Target: Glutaredoxin, from unclassified Straboviridae.

Target sequence: MFTVYGYEPSVYNCPPCNNSKRLLDAQQQEYDFVSVAKTKDATGAPVLDESVVGKLESLLGTRRMTMPQIFHNGKHVGGFDQLRDYVRTIK

Starting binder, 71 residues: GSLEALFERHVREVVAALRPVARRAGIPPAEFERLVREVVRRWMEALGADVDPEDLKRAVRELLRRRYGAQ

Computed backbone of the complex, before any changes:
Amino acid sequence: MFTVYGYEPSVYNCPPCNNSKRLLDAQQQEYDFVSVAKTKDATGAPVLDESVVGKLESLLGTRRMTMPQIFHNGKHVGGFDQLRDYVRTIK
Amino acid sequence: GSLEALFERHVREVVAALRPVARRAGIPPAEFERLVREVVRRWMEALGADVDPEDLKRAVRELLRRRYGAQ
Repeated sequence: MFTVYGYEPSVYNCPPCNNSKRLLDAQQQEYDFVSVAKTKDATGAPVLDESVVGKLESLLGTRRMTMPQIFHNGKHVGGFDQLRDYVRTIK
Repeated sequence: GSLEALFERHVREVVAALRPVARRAGIPPAEFERLVREVVRRWMEALGADVDPEDLKRAVRELLRRRYGAQ
């Protein structure tokens, strides 16, 4: 079971987030998608969902992170480049 | 200091890029800079050091257009 943390496209365009979902679909892998932001503010900036970001910070040990952040059965895979390599190792 | 330095760099870059637009629209320089600083602050709160300068310029340009009719 994969979990993909990233930006919902209607809030912020995140090509590697979108590419990760497409790759998992092509590999017929189940995944949950969790957006780190639910809305954008008057400047157009994503407004972070602190409960989601807090959970992600707890999992990674830092707030310094890029999107997406991908997990497989609780194991941290990384972003899109790491996911692409990772899916080659599972059957 | 590096995030503080990056913030000021983004502000300077966006101000320089859009000052002609703000000037043509008659926006007082201090008001324009306050707007730019708010946009950069909000975007860096969300994206940190990964904020794209082109997203900042687009965001400021849109606000100038929407609030002042600037082009």

The structures and binding effects described below, plausible as they may be, are all computed predictions, and none has been measured.

### Variant 1: Arg42 to Gly, Ala46 to Ile

Note re Arg42 to Gly plus Ala46 to Ile, made together on the starting design (the first template): predicted to weaken affinity for the target, by a large margin. Both positions are on the binder's helix 2. In the template, Arg42 lay against the target's Asp41 and Thr43 and formed a salt bridge with Asp41, while Ala46 sat against the target's Pro46. In the variant, neither new residue could be placed against the target with any certainty. Glycine has no side chain to offer Asp41, so losing the charge pair probably hurt, but the larger Ile46 may have done harm too, and this pair can't separate them. The template stayed as it was.

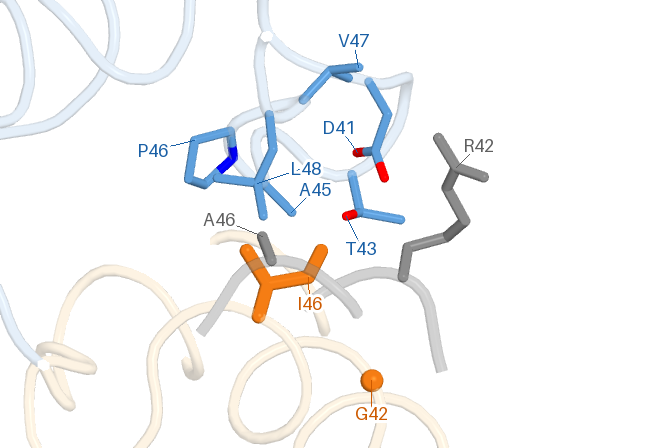
Close-up of Arg42 to Gly and Ala46 to Ile, with the old side chains in gray, the new ones in orange and target residues including Asp41, Thr43 and Pro46 in blue. These views use one predicted model apiece and draw its polar contacts as dashes; only those that persist from model to model count as bonds in the text.

### Variant 2: Leu63 to Val

The Leu63 to Val variant's affinity probably stayed level with the running best. Leu63 is on the binder's helix 3, where it rested on the target's Thr43. Valine made only light contact with Thr43 and the neighboring Ala42. Both side chains are greasy and differ modestly in size, so the likely reading is that this spot asks for little more than a small hydrophobic touch. With no predicted gain, the edit wasn't carried forward, and position 63 remained Leu.

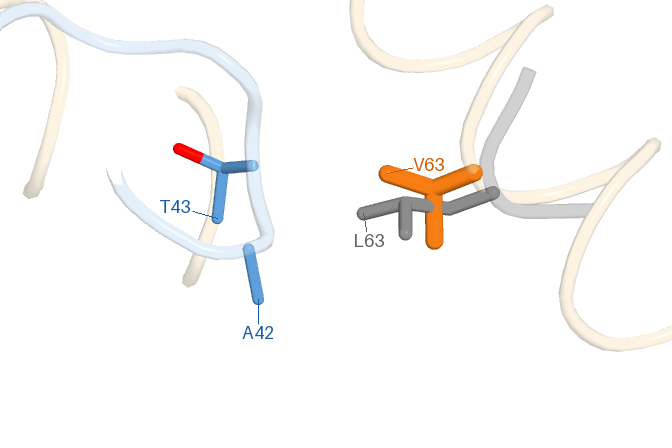
Close-up of Leu63 to Val beside the target's Ala42 and Thr43.

### Variant 3: Val39 to Ile, Trp43 to Arg

With Val39 to Ile and Trp43 to Arg, this binder was expected to grip the target far worse. Both residues are on helix 2. Val39 touched the target's Thr43. Trp43 did much more: it lay against the target's Tyr12, Gly44 and Ala45, and hydrogen-bonded to Thr43 through both that residue's backbone and its side chain. After the edits, the binding arrangement could no longer be predicted reliably at either position. Swapping a broad aromatic ring for a charged chain is the more drastic of the two changes and may be the main problem, but the pair alone doesn't prove it. The template was unchanged.

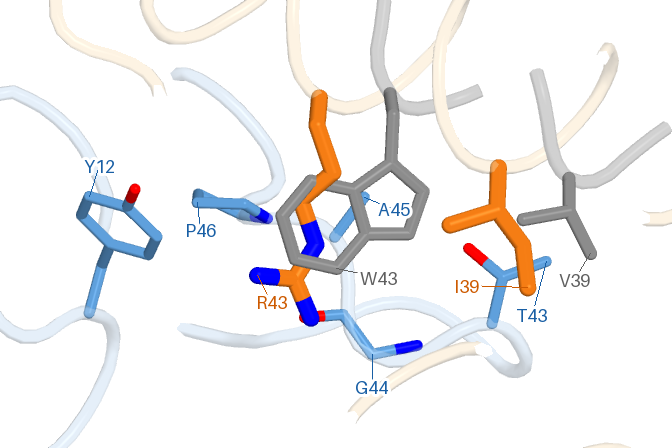
Close-up of Val39 to Ile and Trp43 to Arg, with the target's Tyr12, Thr43, Gly44, Ala45 and Pro46.

### Variant 4: Trp43 to Arg

Note re Trp43 to Arg, this time on its own: predicted to weaken affinity for the target, plainly though not drastically. Arg43 kept a good deal of what Trp43 had, including both hydrogen bonds to the target's Thr43 and the contacts with Gly44 and Ala45. What went missing was Tyr12. Elsewhere, the binder's Arg42 picked up Ala45 and a hydrogen bond to the backbone of Pro46, and its Asp50 touched Thr66, while Arg66 lost its hydrogen bond to the backbone of Ala42. So the hydrogen bonds survived and the prediction still fell, which suggests that the aromatic surface facing Tyr12 matters in its own right. Trp43 stayed in the template.

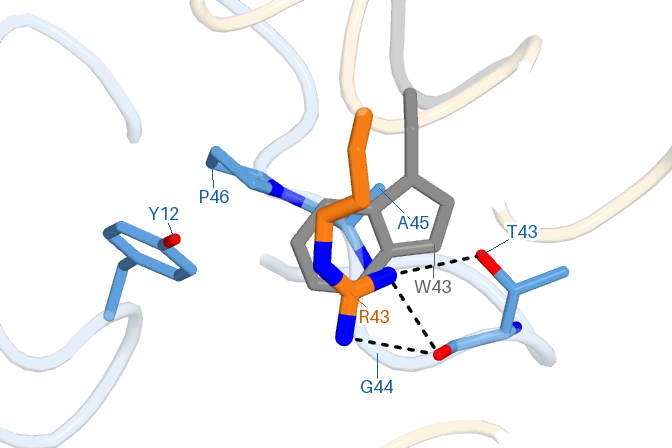
Close-up of Trp43 to Arg, with the target's Tyr12, Thr43, Gly44, Ala45 and Pro46.

### Variant 5: Leu47 to Phe, Arg66 to Ser

The Leu47 to Phe and Arg66 to Ser variant's affinity probably rose above the running best, by a plain margin. Position 47 is on helix 2, where Leu47 had been nestled against the target's Tyr7 and Tyr12. Phe47 kept both and added Pro46. On helix 3, Arg66 had hydrogen-bonded to the backbone of the target's Ala42, whereas Ser66 had no lasting contact with the target. The binder's Asp55, already hydrogen-bonded to Tyr12, now also lay against it. A larger aromatic side chain among two tyrosines and a proline is a sensible fit, though this pair doesn't show how much either edit contributed. Both were carried forward, making a new template with Phe47 and Ser66.

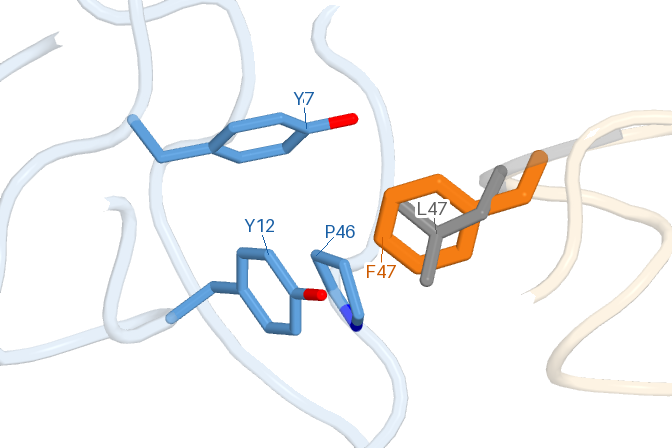
Close-up of Leu47 to Phe beside the target's Tyr7, Tyr12 and Pro46.

### Variant 6: Asp50 to Tyr

With Asp50 to Tyr, this binder was predicted to grip the target better, again by a plain margin. Position 50 is in the loop after helix 2. In the template, Asp50 formed a salt bridge with the target's Arg64. Tyr50 gave that up and lay against Met65 and Thr66 instead. As a single edit, this one can take the credit itself: the contact surface of a large aromatic side chain was probably worth more here than one charge pair. Tyr50 joined Phe47 and Ser66 in the template.

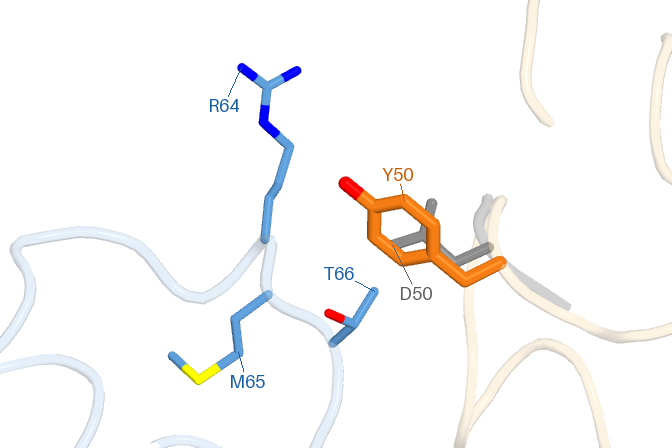
Close-up of Asp50 to Tyr, with the target's Arg64, Met65 and Thr66.

### Variant 7: Arg42 to Lys

Note re Arg42 to Lys: predicted to weaken affinity for the target, and severely. This looks like a gentle edit, since both side chains carry a positive charge. In the template, Arg42 still paired with the target's Asp41 and touched Thr43. With Lys42, no dependable placement against the target came out, so there are no new contacts to compare. The inference is limited but useful: positive charge alone doesn't seem to be enough at this position. Arg42 was kept.

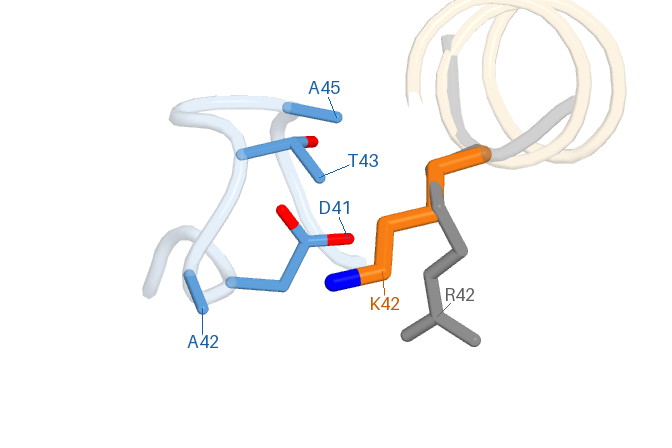
Close-up of Arg42 to Lys, with the variant laid onto the earlier design's pose, near the target's Asp41, Ala42, Thr43 and Ala45.

### Variant 8: Phe47 to Leu

The Phe47 to Leu variant's affinity probably sank below the running best, by a plain margin. This edit put back the starting residue while leaving Ser66 and Tyr50 in place, so it tests Phe47 by itself. Leu47 held on to the target's Tyr7 and Tyr12 but lost Pro46, the very contact that had appeared with Phe. The smaller side chain probably covers less of this patch. That supports a real contribution from Phe47 to the earlier gain, though it says nothing about Ser66. Phe47 stayed.

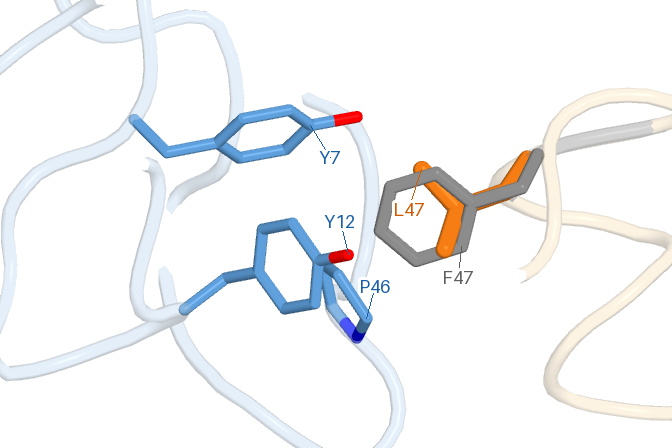
Close-up of Phe47 to Leu beside the target's Tyr7, Tyr12 and Pro46.

### Variant 9: Glu38 to Arg, Phe47 to Trp

With Glu38 to Arg and Phe47 to Trp, this binder was expected to grip the target far worse. Both sites are on helix 2. Glu38 had been resting on the target's Thr43, and Phe47 on Tyr7, Tyr12 and Pro46. Neither replacement could be confidently positioned. Trp is bulkier than Phe and may have been too big for the site, but Glu38 to Arg also reversed a charge, so the blame can't be assigned. The template didn't change.

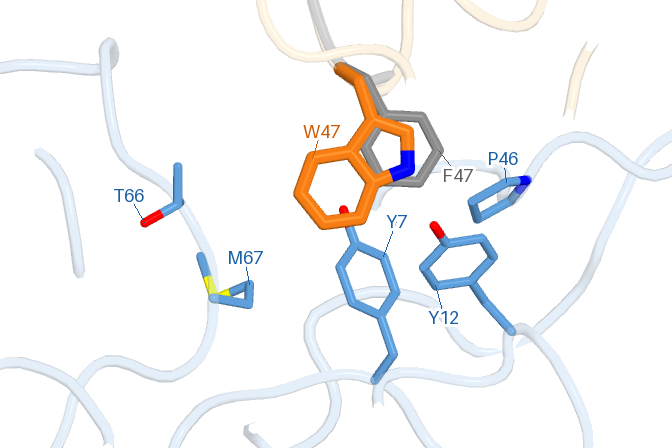
Close-up of Phe47 to Trp, with the variant laid onto the earlier design's pose, near target residues including Tyr7, Tyr12 and Pro46.

### Variant 10: Asp55 to Gln

Note re Asp55 to Gln: predicted to weaken affinity for the target, by a plain margin. Asp55, on helix 3, hydrogen-bonded to the target's Tyr12 and lay against it. Gln55 did both and added a hydrogen bond to the backbone of Asn13, so locally it looked like an improvement. The losses were elsewhere: the binder's Glu38 came away from Thr43, and Trp43 came away from Pro46. The longer side chain may have cost more across the interface than it earned at its own site. Asp55 remained.

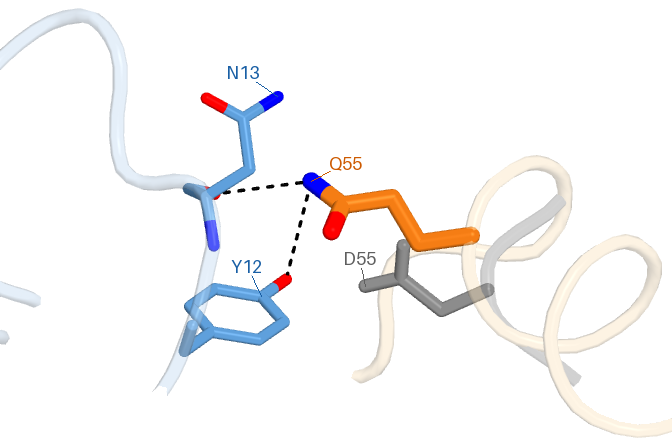
Close-up of Asp55 to Gln, with the target's Tyr12 and Asn13.

### Variant 11: Ala46 to Leu

The Ala46 to Leu variant's affinity probably sank far below the running best. Ala46 touched only the target's Pro46. Leu46 kept that and reached Leu48 as well, yet the binder's Trp43 lost its contact with Pro46 and its Tyr50 lost Met65. The likely explanation is size: a bulkier residue in the middle of helix 2 seems to have disturbed the larger side chains around it. Ala46 was retained.

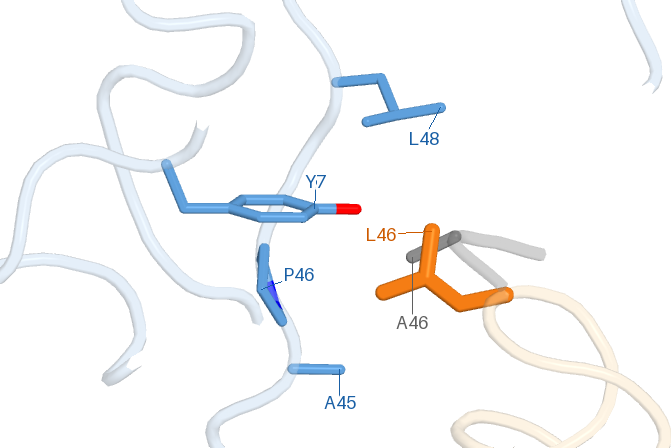
Close-up of Ala46 to Leu, with the target's Tyr7, Ala45, Pro46 and Leu48.

### Variant 12: Tyr50 to Ser, Leu63 to Arg

With Tyr50 to Ser and Leu63 to Arg, this binder was predicted to grip the target worse, by a plain margin. In the loop, Ser50 lost Met65 and kept only a faint touch on Thr66. On helix 3, Arg63 held its place against Thr43 and gained a hydrogen bond to the backbone of the target's Ala42. Glu38 lost its contact with Thr43. The small Ser50 probably gave away useful surface, but whether Arg63 helped or hurt remains open. Neither edit was kept.

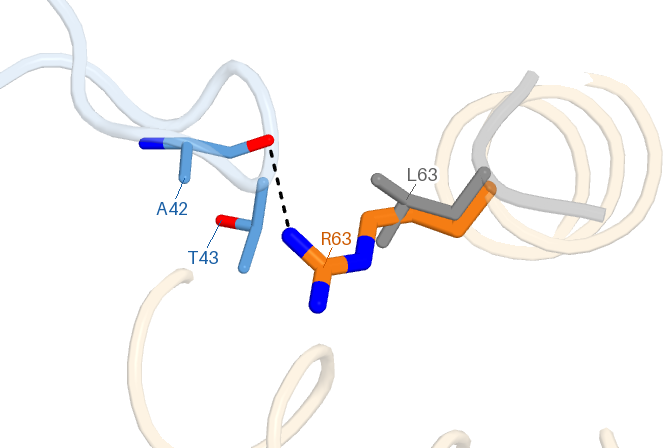
Close-up of Leu63 to Arg, with the target's Ala42 and Thr43.

### Variant 13: Trp43 to Met, Phe47 to Ile

Note re Trp43 to Met plus Phe47 to Ile: predicted to weaken affinity for the target, by a large margin. By this stage Trp43 was touching the target's Tyr12, Gly44, Ala45 and Pro46 as well as making its two hydrogen bonds to Thr43, and Phe47 was covering Tyr7, Tyr12 and Pro46. With both replaced, no trustworthy binding arrangement emerged. The edits removed two aromatic rings at once, which is a plausible cause, though their shares can't be told apart. The template held.

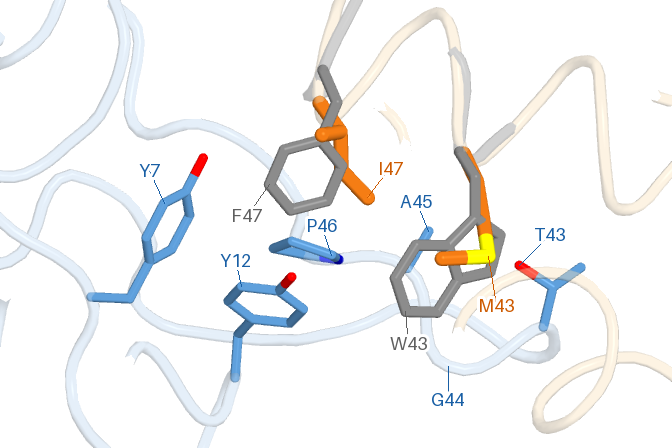
Close-up of Trp43 to Met and Phe47 to Ile, with the variant laid onto the earlier design's pose, near target residues including Tyr7, Tyr12, Thr43 and Pro46.

### Variant 14: Arg42 to Tyr, Phe47 to Pro

The Arg42 to Tyr and Phe47 to Pro variant's affinity probably sank far below the running best. Tyr42 can't replace the positive charge that paired with the target's Asp41, and proline is a well-known helix breaker, here introduced into helix 2. Either could be damaging. Neither residue had a reliable predicted position against the target, so the contacts can't settle which mattered more. Arg42 and Phe47 both stayed.

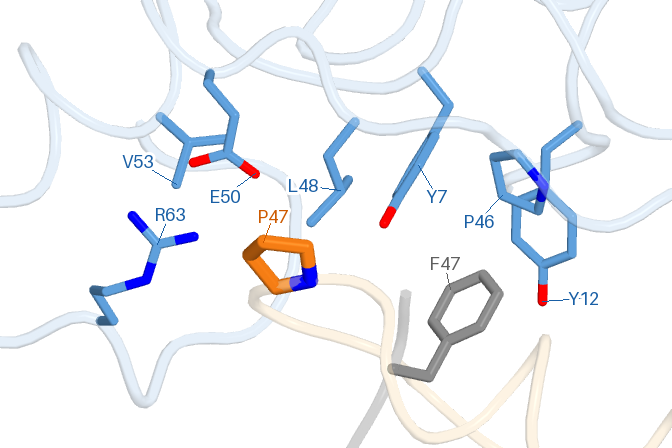
Close-up of Phe47 to Pro, with the variant laid onto the earlier design's pose, near target residues including Tyr7, Tyr12 and Pro46.

### Variant 15: Ala46 to Ser, Ala59 to Tyr

With Ala46 to Ser and Ala59 to Tyr, this binder was expected to grip the target far worse. Ala46 had its contact with the target's Pro46, while Ala59, on helix 3, only grazed Thr43. No firm placement was predicted for either new residue. Ala59 to Tyr was much the larger change in size, so crowding is a reasonable suspicion, but the polar Ser46 can't be cleared. Both alanines were kept.

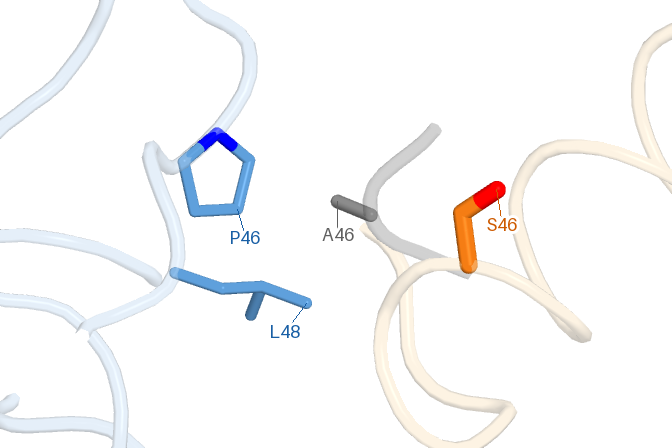
Close-up of Ala46 to Ser, with the target's Pro46 and Leu48.

### Variant 16: Arg41 to Glu

Note re Arg41 to Glu: predicted to weaken affinity for the target, by a large margin. Arg41 is on helix 2 but had no lasting contact with the target, so the contacts don't explain this one. The edit did turn a positive charge negative, which may have mattered indirectly, but that's only a guess. Arg41 stayed in the template.

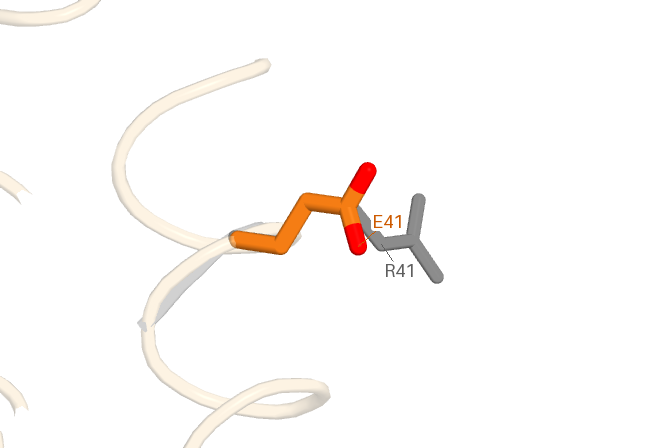
Close-up of Arg41 to Glu, with the variant laid onto the earlier design's pose and no target residue near enough to be drawn.

### Variant 17: Trp43 to Phe, Phe47 to Leu

The Trp43 to Phe and Phe47 to Leu variant's affinity probably sank far below the running best. Phe43 still touched the target's Gly44 and Ala45 but lost Tyr12, Pro46 and both hydrogen bonds to Thr43. Leu47 again lost Pro46. Phe47 to Leu alone had been predicted to cost less than this, so Trp43 to Phe probably added to the damage, in keeping with phenylalanine having no side-chain group that can hydrogen-bond to Thr43 as Trp did. The template was unchanged.

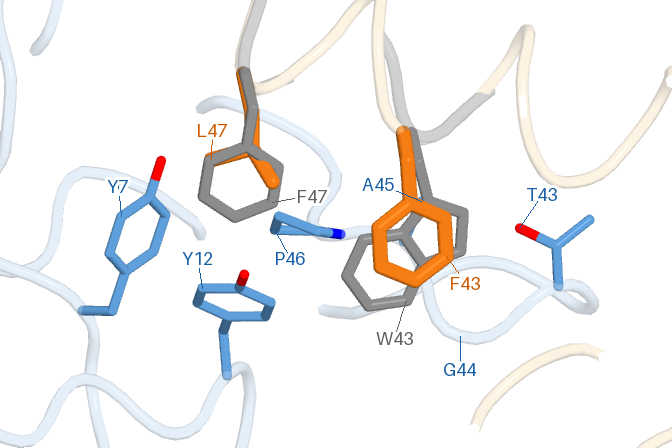
Close-up of Trp43 to Phe and Phe47 to Leu, with target residues including Tyr7, Tyr12, Thr43 and Pro46.

### Variant 18: Phe47 to Tyr, Tyr50 to Thr

With Phe47 to Tyr and Tyr50 to Thr, this binder was predicted to grip the target far worse. Tyr47 would add a polar hydroxyl where Phe47 sat against Tyr7, Tyr12 and Pro46, and Thr50 is much smaller than the Tyr that covered Met65 and Thr66. Neither could be placed with confidence, and the two effects can't be separated. Both edits were dropped.

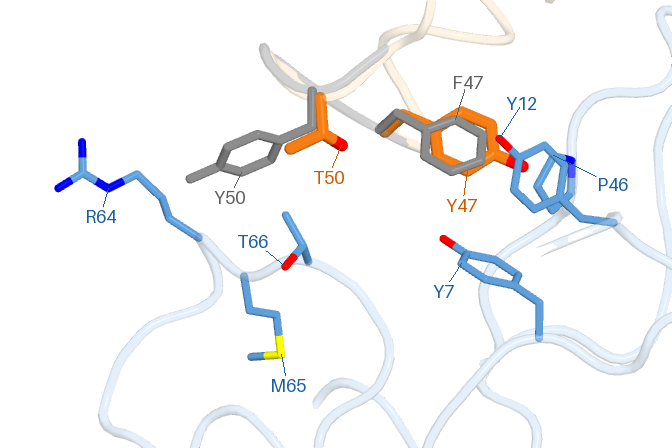
Close-up of Phe47 to Tyr and Tyr50 to Thr, with the variant laid onto the earlier design's pose, near target residues including Tyr7, Tyr12, Met65 and Thr66.

### The design that came out on top

The last template was the overall best. It differs from the start by Leu47 to Phe, Asp50 to Tyr and Arg66 to Ser, and it was predicted to bind far better than the starting design.

Final binder: GSLEALFERHVREVVAALRPVARRAGIPPAEFERLVREVVRRWMEAFGAYVDPEDLKRAVRELLRSRYGAQ

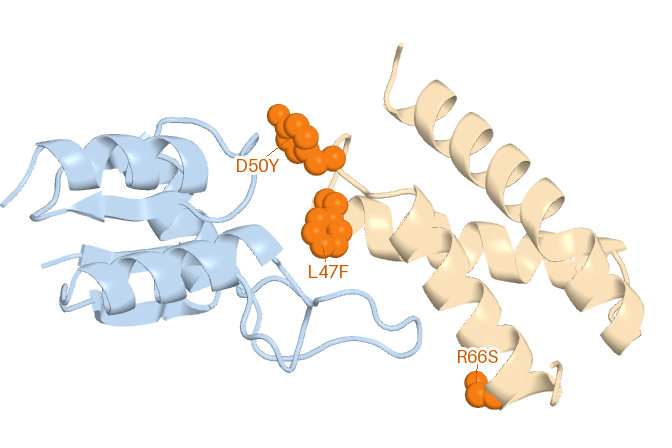
The whole final complex, with the target in pale blue, the binder in pale orange and the side chains that differ from the start as orange spheres.

### What this target wants from a binder

The predictions favor a helix that presents Arg42, Trp43, Ala46 and Phe47 to the target, backed by Tyr50 in the loop and Asp55 on the next helix.

Position 43 wants an aromatic residue that can also hydrogen-bond to the target's Thr43. Arg kept the hydrogen bonds but lost Tyr12 and fared worse; Phe, tested only alongside another edit, lost both. Position 47 favors Phe against Tyr7, Tyr12 and Pro46. Leu was weaker on direct comparison, while Trp, Ile, Pro and Tyr all did badly, though always with a second edit present.

Position 42 favors Arg opposite Asp41, and even Lys was predicted to be much worse. Position 46 should stay small: Leu alone was very costly, and Ile and Ser failed in pairs. At position 50, a large aromatic residue facing Met65 and Thr66 beat Asp, and the smaller Ser and Thr appeared only in losing pairs. Position 55 favors Asp over Gln beside Tyr12.

Position 63 is more forgiving, with Leu and Val about equal. The value of Ser66 was never isolated. The main things to avoid are extra bulk at 46, loss of aromatic surface at 43 or 47, and the assumption that a new contact is always a gain: Gln55 and Leu46 each added one and were still predicted to bind worse. Arg41 is a reminder that a residue with no visible contact may still matter.